# A nanobody against a helical face of a DtxR-family regulator

The chemical problem at this site was to cover exposed aromatic and aliphatic side chains while accommodating the glutamines and lysines among them. The target was a manganese-dependent transcriptional regulator of the DtxR family from Lactobacillales, possibly one domain of it, and the binder was a 118-residue nanobody. All structures and binding changes were computed, and none was measured in the lab.

Target sequence: MTPIQEKYLLAIEQISFQNEIVKNSQIASFLNVKPSSVTEMVERLSANGMVNCVAYKGIVLTDKGNRELEIVKKRWQIMTNFLKNQLDCSEIEIENIMEEFIQIKNPVFLKKLNSHIKNTNVAY

Starting nanobody: EVQLVESGGGLVQAGGSLRLSCAASGFTFRKSLLGWYRQAPGKQRVVVASINFLGMTLYPDSVKGRFTISRDNAKNTVYLQMNSLKPEDTAVYYCAKFAGGSPSDFHWGQGTQVTVSS

In silico complex, binder last:
Amino acid sequence: MTPIQEKYLLAIEQISFQNEIVKNSQIASFLNVKPSSVTEMVERLSANGMVNCVAYKGIVLTDKGNRELEIVKKRWQIMTNFLKNQLDCSEIEIENIMEEFIQIKNPVFLKKLNSHIKNTNVAY
Amino acid sequence: EVQLVESGGGLVQAGGSLRLSCAASGFTFRKSLLGWYRQAPGKQRVVVASINFLGMTLYPDSVKGRFTISRDNAKNTVYLQMNSLKPEDTAVYYCAKFAGGSPSDFHWGQGTQVTVSS
Repeated sequence: MTPIQEKYLLAIEQISFQNEIVKNSQIASFLNVKPSSVTEMVERLSANGMVNCVAYKGIVLTDKGNRELEIVKKRWQIMTNFLKNQLDCSEIEIENIMEEFIQIKNPVFLKKLNSHIKNTNVAY
Repeated sequence: EVQLVESGGGLVQAGGSLRLSCAASGFTFRKSLLGWYRQAPGKQRVVVASINFLGMTLYPDSVKGRFTISRDNAKNTVYLQMNSLKPEDTAVYYCAKFAGGSPSDFHWGQGTQVTVSS
């Protein structure tokens, strides 16, 4: 998934705390994007099986969508941990770097990065 | 064991400011979706702010622009800065962690009283 698609899933999850079914207008307001952009992205997310449309009510996350969110959260945690604890980046530097760094999804890289962090963080 | 301990409540005059804190333990704080909820006497508990692991925030219109949620992952603490307080903000304020599963599946703190006098 693209970074923008991931942000949409995260927004949908957060809005669902107030409503079990999420409306496109709520997504547009939350992300500060045009309603037409939300419609197009929701169609893509639905086609990929990440959300289901509930006729005349809105959308809900699927099991696949929730599993994808957990992968995103784990990737984010590994990468921010590396930047903070291995490279001593400030929170501002992490925010700026993560805009590009989060796009790296190669599973070999992520596995080796996570292993490196665990080995370095294990104190003897 | 998930623990959420609120502090910083009290009595304040209308137009004033108050900062609530919530010390958290027993879970992976950095990954968690966290929020502040309030319950006025005789009313249902409602959300006033939430913040996800990326720092994305959500507020209802009733508090937008006046309330600010923030998180400090190093201290395992979530904050609520409340400005321009009104008497209708009088409530017990609860720190919450989304537990997963269903929409009503939260871990709650004990709450802290905020009273706004005119």

Residues were numbered sequentially along each chain, without an antibody numbering scheme. Each variant was made from, and compared with, the best design so far, called the parent sequence.

## CDR2 and the surroundings of target Phe17

For F53M with L58F, the predicted binding call was weakened relative to the parent sequence. In the binder's CDR2, Phe53 had rested against target Leu10, Lys73 and Trp76, and Leu58 against target Gln14, Ile15 and Phe30. Both replacements were hydrophobic, so a change of shape may have mattered, but the variant could not be placed reliably and neither substitution could be singled out.

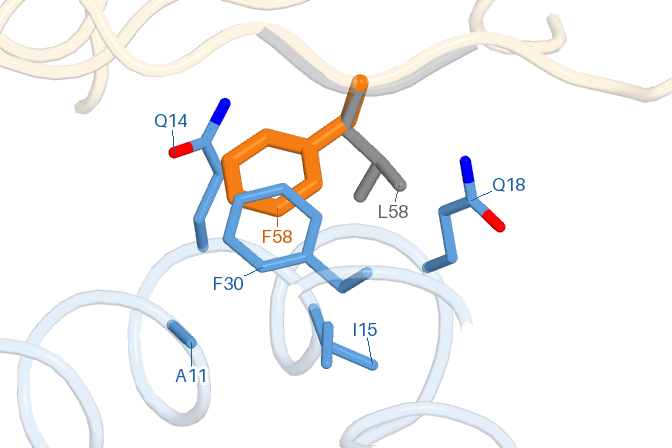
L58F laid onto the parent pose near target Gln14, Ile15 and Phe30, with the old side chain gray, the new one orange and target residues blue. Each close-up shows one of several predicted models, with close polar atoms joined by dashes; the text follows the consensus of the predictions, so the two can differ.

With L58D and F106R, modelled binding suffered. Binder Leu58 had covered target Ile15 and Phe30, while Phe106 in CDR3 had met target Phe17. No dependable pose emerged, though the cost of burying charges against these nonpolar groups was a plausible cause.

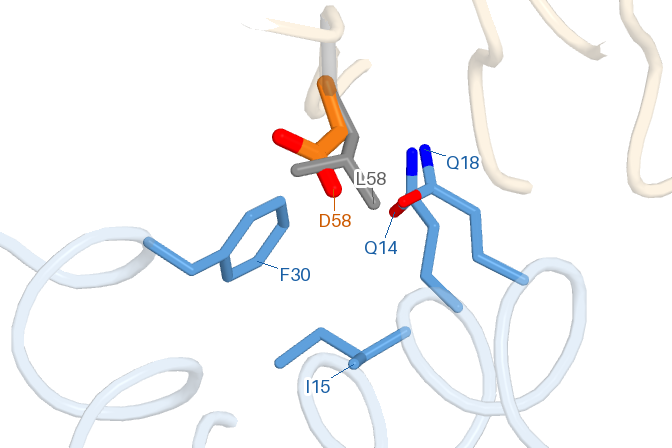
L58D laid onto the parent pose beside target Gln14, Ile15, Gln18 and Phe30.

The computed verdict on L33A with F98Y was inconsequential, and the parent sequence stayed. In CDR1, Leu33 had touched target Gln14 and Phe17, whereas Ala33 reached only Phe17. In CDR3, Tyr98 lay against Phe17 as Phe98 had, although binder Phe106 lost its contact with that ring. This patch appeared to tolerate some loss of packing.

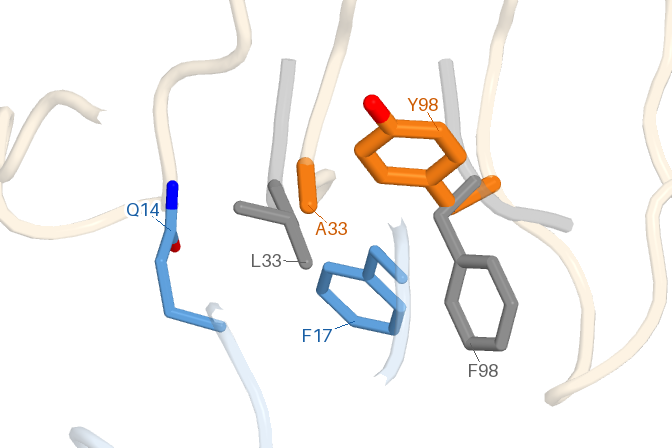
L33A and F98Y with target Gln14 and Phe17.

On this prediction, L54S with M56D would make binding far weaker. Binder Leu54 had leaned on target Trp76, and Met56 had covered target Phe30 while making a backbone hydrogen bond to Gln14. Short polar side chains probably removed hydrophobic cover from both rings, but the variant's own contacts were too uncertain to read.

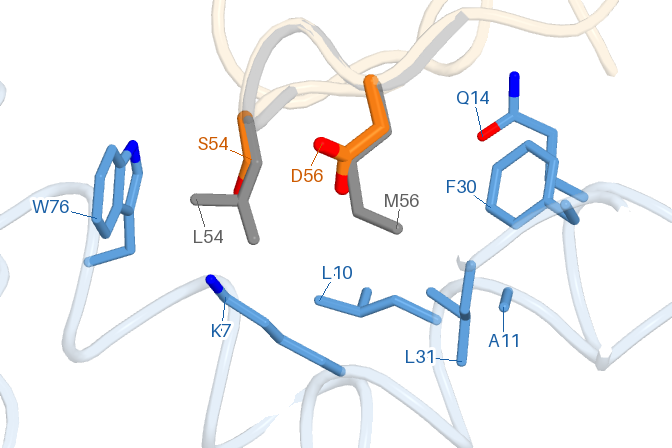
L54S and M56D laid onto the parent pose among target Leu10, Gln14, Phe30 and Trp76.

For F53S with L58S, the call was weakened binding in the model, with no trustworthy pose. Serine offered little to replace binder Phe53 against target Leu10 and Trp76, or binder Leu58 against target Ile15 and Phe30. Lost nonpolar surface at either position could have accounted for the result.

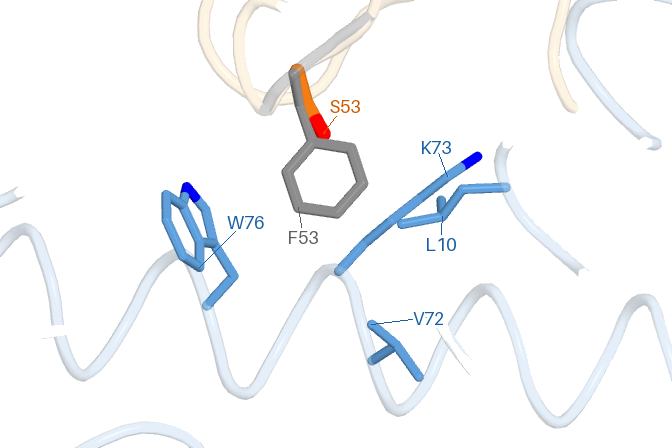
F53S laid onto the parent pose near target Leu10, Val72, Lys73 and Trp76.

With R30S and L58V, predicted binding suffered. Arg30 in CDR1 had only grazed target Gln77, whereas binder Leu58 had sat against target Gln14, Ile15 and Phe30. The shorter, beta-branched valine may have fitted that surface poorly, but the pose was unresolved and an effect of R30S could not be excluded.

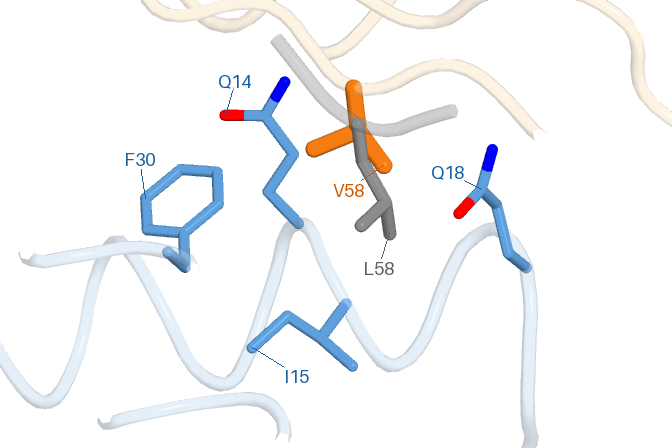
L58V with target Gln14, Ile15, Gln18 and Phe30.

The L33S and F98Y variant was judged inconsequential for modelled binding and was not kept. Like alanine before it, binder Ser33 gave up target Gln14 but retained Phe17, which Tyr98 also still touched. A large hydrophobic side chain thus seemed dispensable at position 33, at least alongside Tyr98.

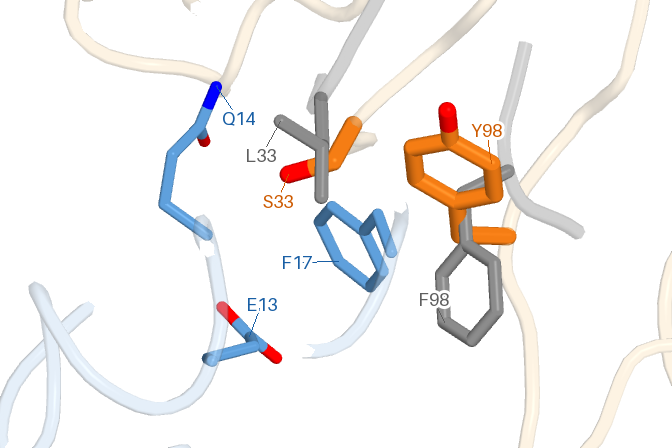
L33S and F98Y with target Glu13, Gln14 and Phe17.

## Binder position 53 and partners in CDR2 and CDR3

F53L alone was predicted to make binding weaker. The binder's phenyl ring had met target Leu10, Lys73 and Trp76, and with leucine the nanobody had no well-defined placement. In this parent sequence, hydrophobicity alone apparently did not replace the ring.

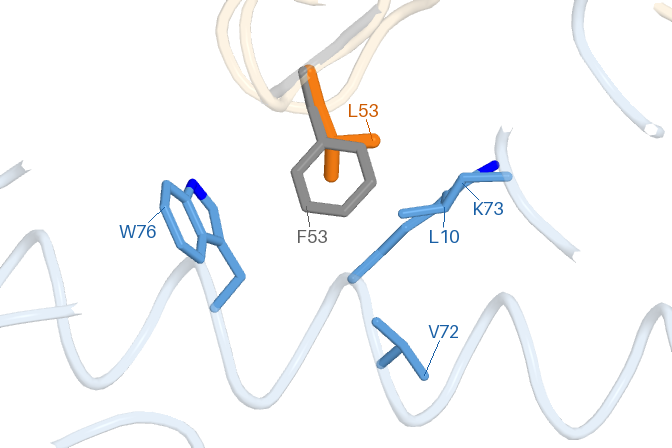
F53L laid onto the parent pose beside target Leu10, Val72, Lys73 and Trp76.

For F53L with M56G, the computed call was again weakened binding. Besides losing the ring beside target Trp76, the binder lost the side chain that had covered target Phe30. The pose was uncertain, and because F53L had been unfavorable alone, the cost of glycine remained unknown.

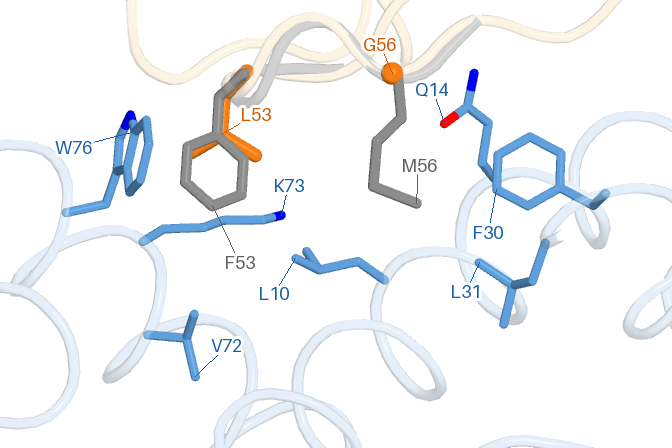
F53L and M56G laid onto the parent pose near target Leu10, Gln14, Phe30 and Trp76.

As for F53N with F106G, expected binding suffered. The binder gave up two aromatic groups, one facing target Leu10, Lys73 and Trp76 and the other facing target Phe17. Reduced nonpolar burial was a reasonable explanation, though no reliable complex supported it.

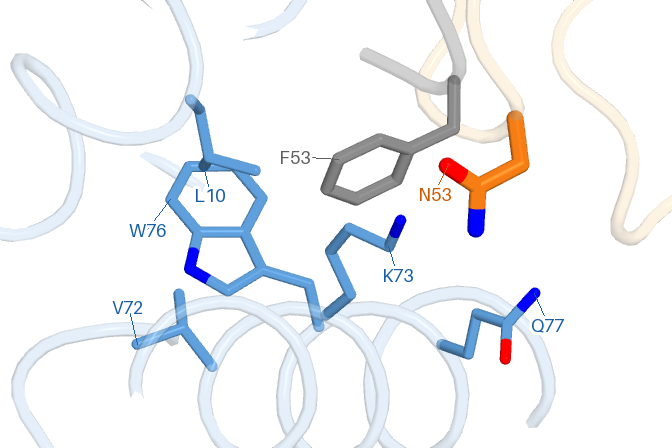
F53N with target Leu10, Lys73, Trp76 and Gln77.

The predicted verdict on F53L with F98K was strongly beneficial, and this variant became the parent sequence. Binder Leu53 kept the contacts with target Leu10, Lys73 and Trp76 and added a backbone hydrogen bond to Trp76. Lys98 took over the contact with target Phe17. Elsewhere, binder Lys31 reached target Lys73, and binder Met56 reached target Lys7.

Since F53L alone had fared worse, F98K made the difference in the Leu53 background. Lysine can lay its methylene groups against a ring while keeping its tip in water, which may have suited this position better than phenylalanine. F98K was never tried alone, so whether Leu53 helped or was merely tolerated stayed open.

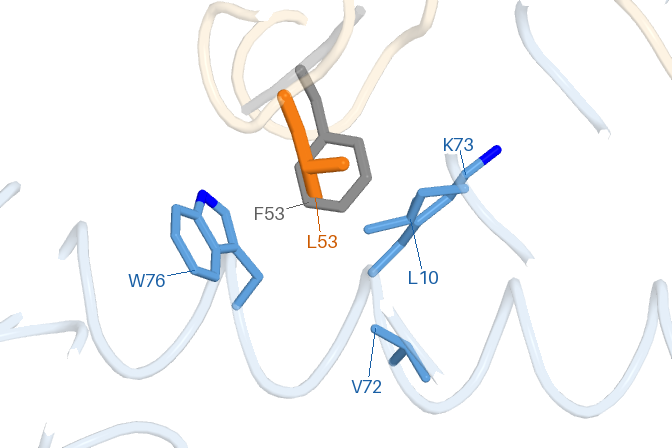
F53L with target Leu10, Val72, Lys73 and Trp76.

## CDR1, from target Gln77 to Phe17

On this prediction, T28D with G35L would make binding stronger, and both were carried forward. Binder Thr28 had rested on target Gln77, and Asp28 added a hydrogen bond to it, as suits a carboxylate beside an amide. Binder Gly35 had scarcely reached target Phe17, whereas Leu35 packed against it.

The surroundings shifted too. Binder Ser50 traded packing on Phe17 for Gln14, framework Pro60 met target Gln18, and binder Lys98 and Pro103 left target Phe17 and Glu20, respectively. Either substitution, or both, could have supplied the gain.

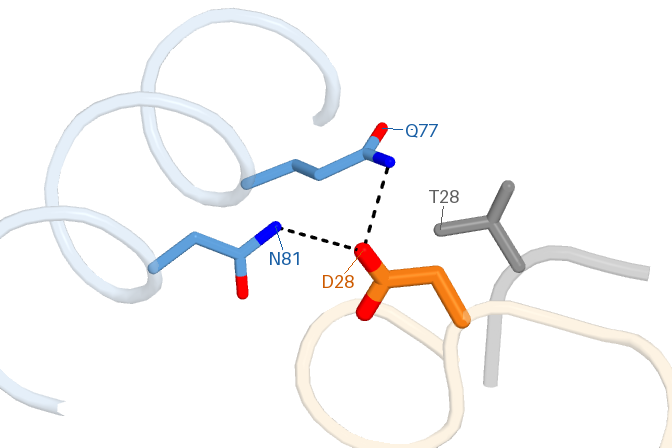
T28D with target Gln77 and Asn81.

For K31I, the modelled binding call was improved, and the substitution joined the parent sequence. Binder Lys31 had touched target Lys73 and Gln77, hydrogen bonding to the latter. Ile31 lay against Trp76 and Gln77 instead, and binder Lys98 regained target Phe17. Covering the indole and removing a positive charge near Lys73 probably outweighed the lost hydrogen bond.

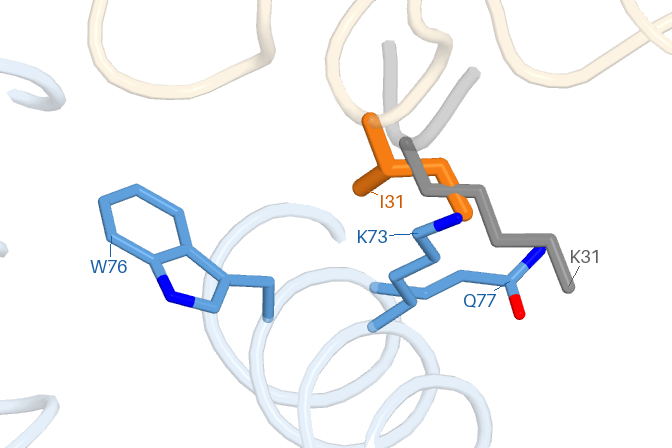
K31I with target Lys73, Trp76 and Gln77.

## CDR2 and binder position 98

With L54E and K98F, predicted binding suffered badly, and the nanobody adopted a different pose. Binder Leu54 had covered target Leu10 and Trp76, but Glu54 found no consistent partner. Phe98 met target Phe30, whereas Lys98 had met Phe17. Both a charge at a hydrophobic contact and the return of phenylalanine were plausible causes, and this variant did not separate them.

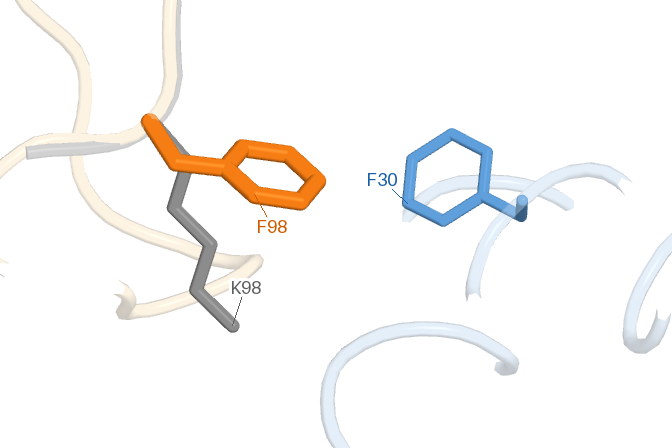
K98F near target Phe30, with the parent binder laid onto the new pose.

The computed verdict on I51L with K98N was inconsequential, so neither was retained. Binder position 51 only brushed target Gln14 with either side chain. Asn98 kept the contact with target Phe17, while framework Val47 moved from target Gln18 to Phe17. This suggested that neither lysine's charge nor its length was essential at position 98, and that being polar and non-aromatic mattered more.

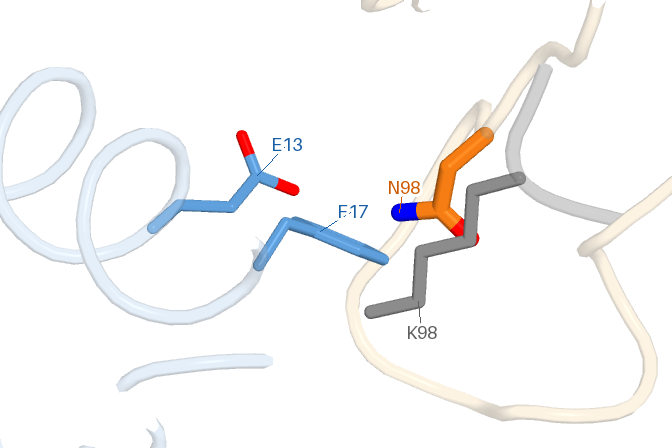
K98N with target Glu13 and Phe17.

## The whole interface

The best design overall carried T28D, K31I, G35L, F53L and F98K. It was predicted to bind far better than the starting nanobody, and its interface was modelled with confidence.

Final nanobody: EVQLVESGGGLVQAGGSLRLSCAASGFDFRISLLLWYRQAPGKQRVVVASINLLGMTLYPDSVKGRFTISRDNAKNTVYLQMNSLKPEDTAVYYCAKKAGGSPSDFHWGQGTQVTVSS

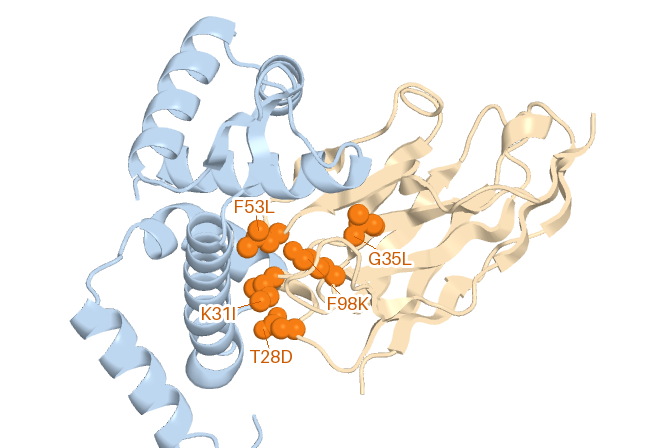
The final complex, with the target pale blue, the binder pale orange and the side chains that differ from the start as orange spheres.

The predictions favored a hydrophobic CDR2 arranged around a polar anchor. Binder Ser50, Asn52 and Met56 hydrogen bonded to target Gln14. Binder Leu53 and Leu54 covered target Leu10 and Trp76, while Met56 and Leu58 shared target Phe30. Leu53 was favored only once Phe98 had been replaced.

In CDR1, the predictions favored nonpolar Ile31 over lysine beside target Trp76, along with the pair of Asp28 at target Gln77 and Leu35 at target Phe17. Binder Arg30 formed a salt bridge with target Glu91, although it also lay near the like charge of Lys84. Around Phe17, the binder kept Phe106, tolerated small residues at position 33, and did best with lysine or asparagine at position 98.

The predictions disfavored variants that put small, polar or charged residues at binder positions 53, 54, 56, 58 or 106, or that reshaped Leu58. Those substitutions came in pairs, so the warning applied to the hydrophobic surface as a whole more firmly than to any one residue. The largest predicted losses both involved replacing Leu54 and introducing an acidic side chain into CDR2.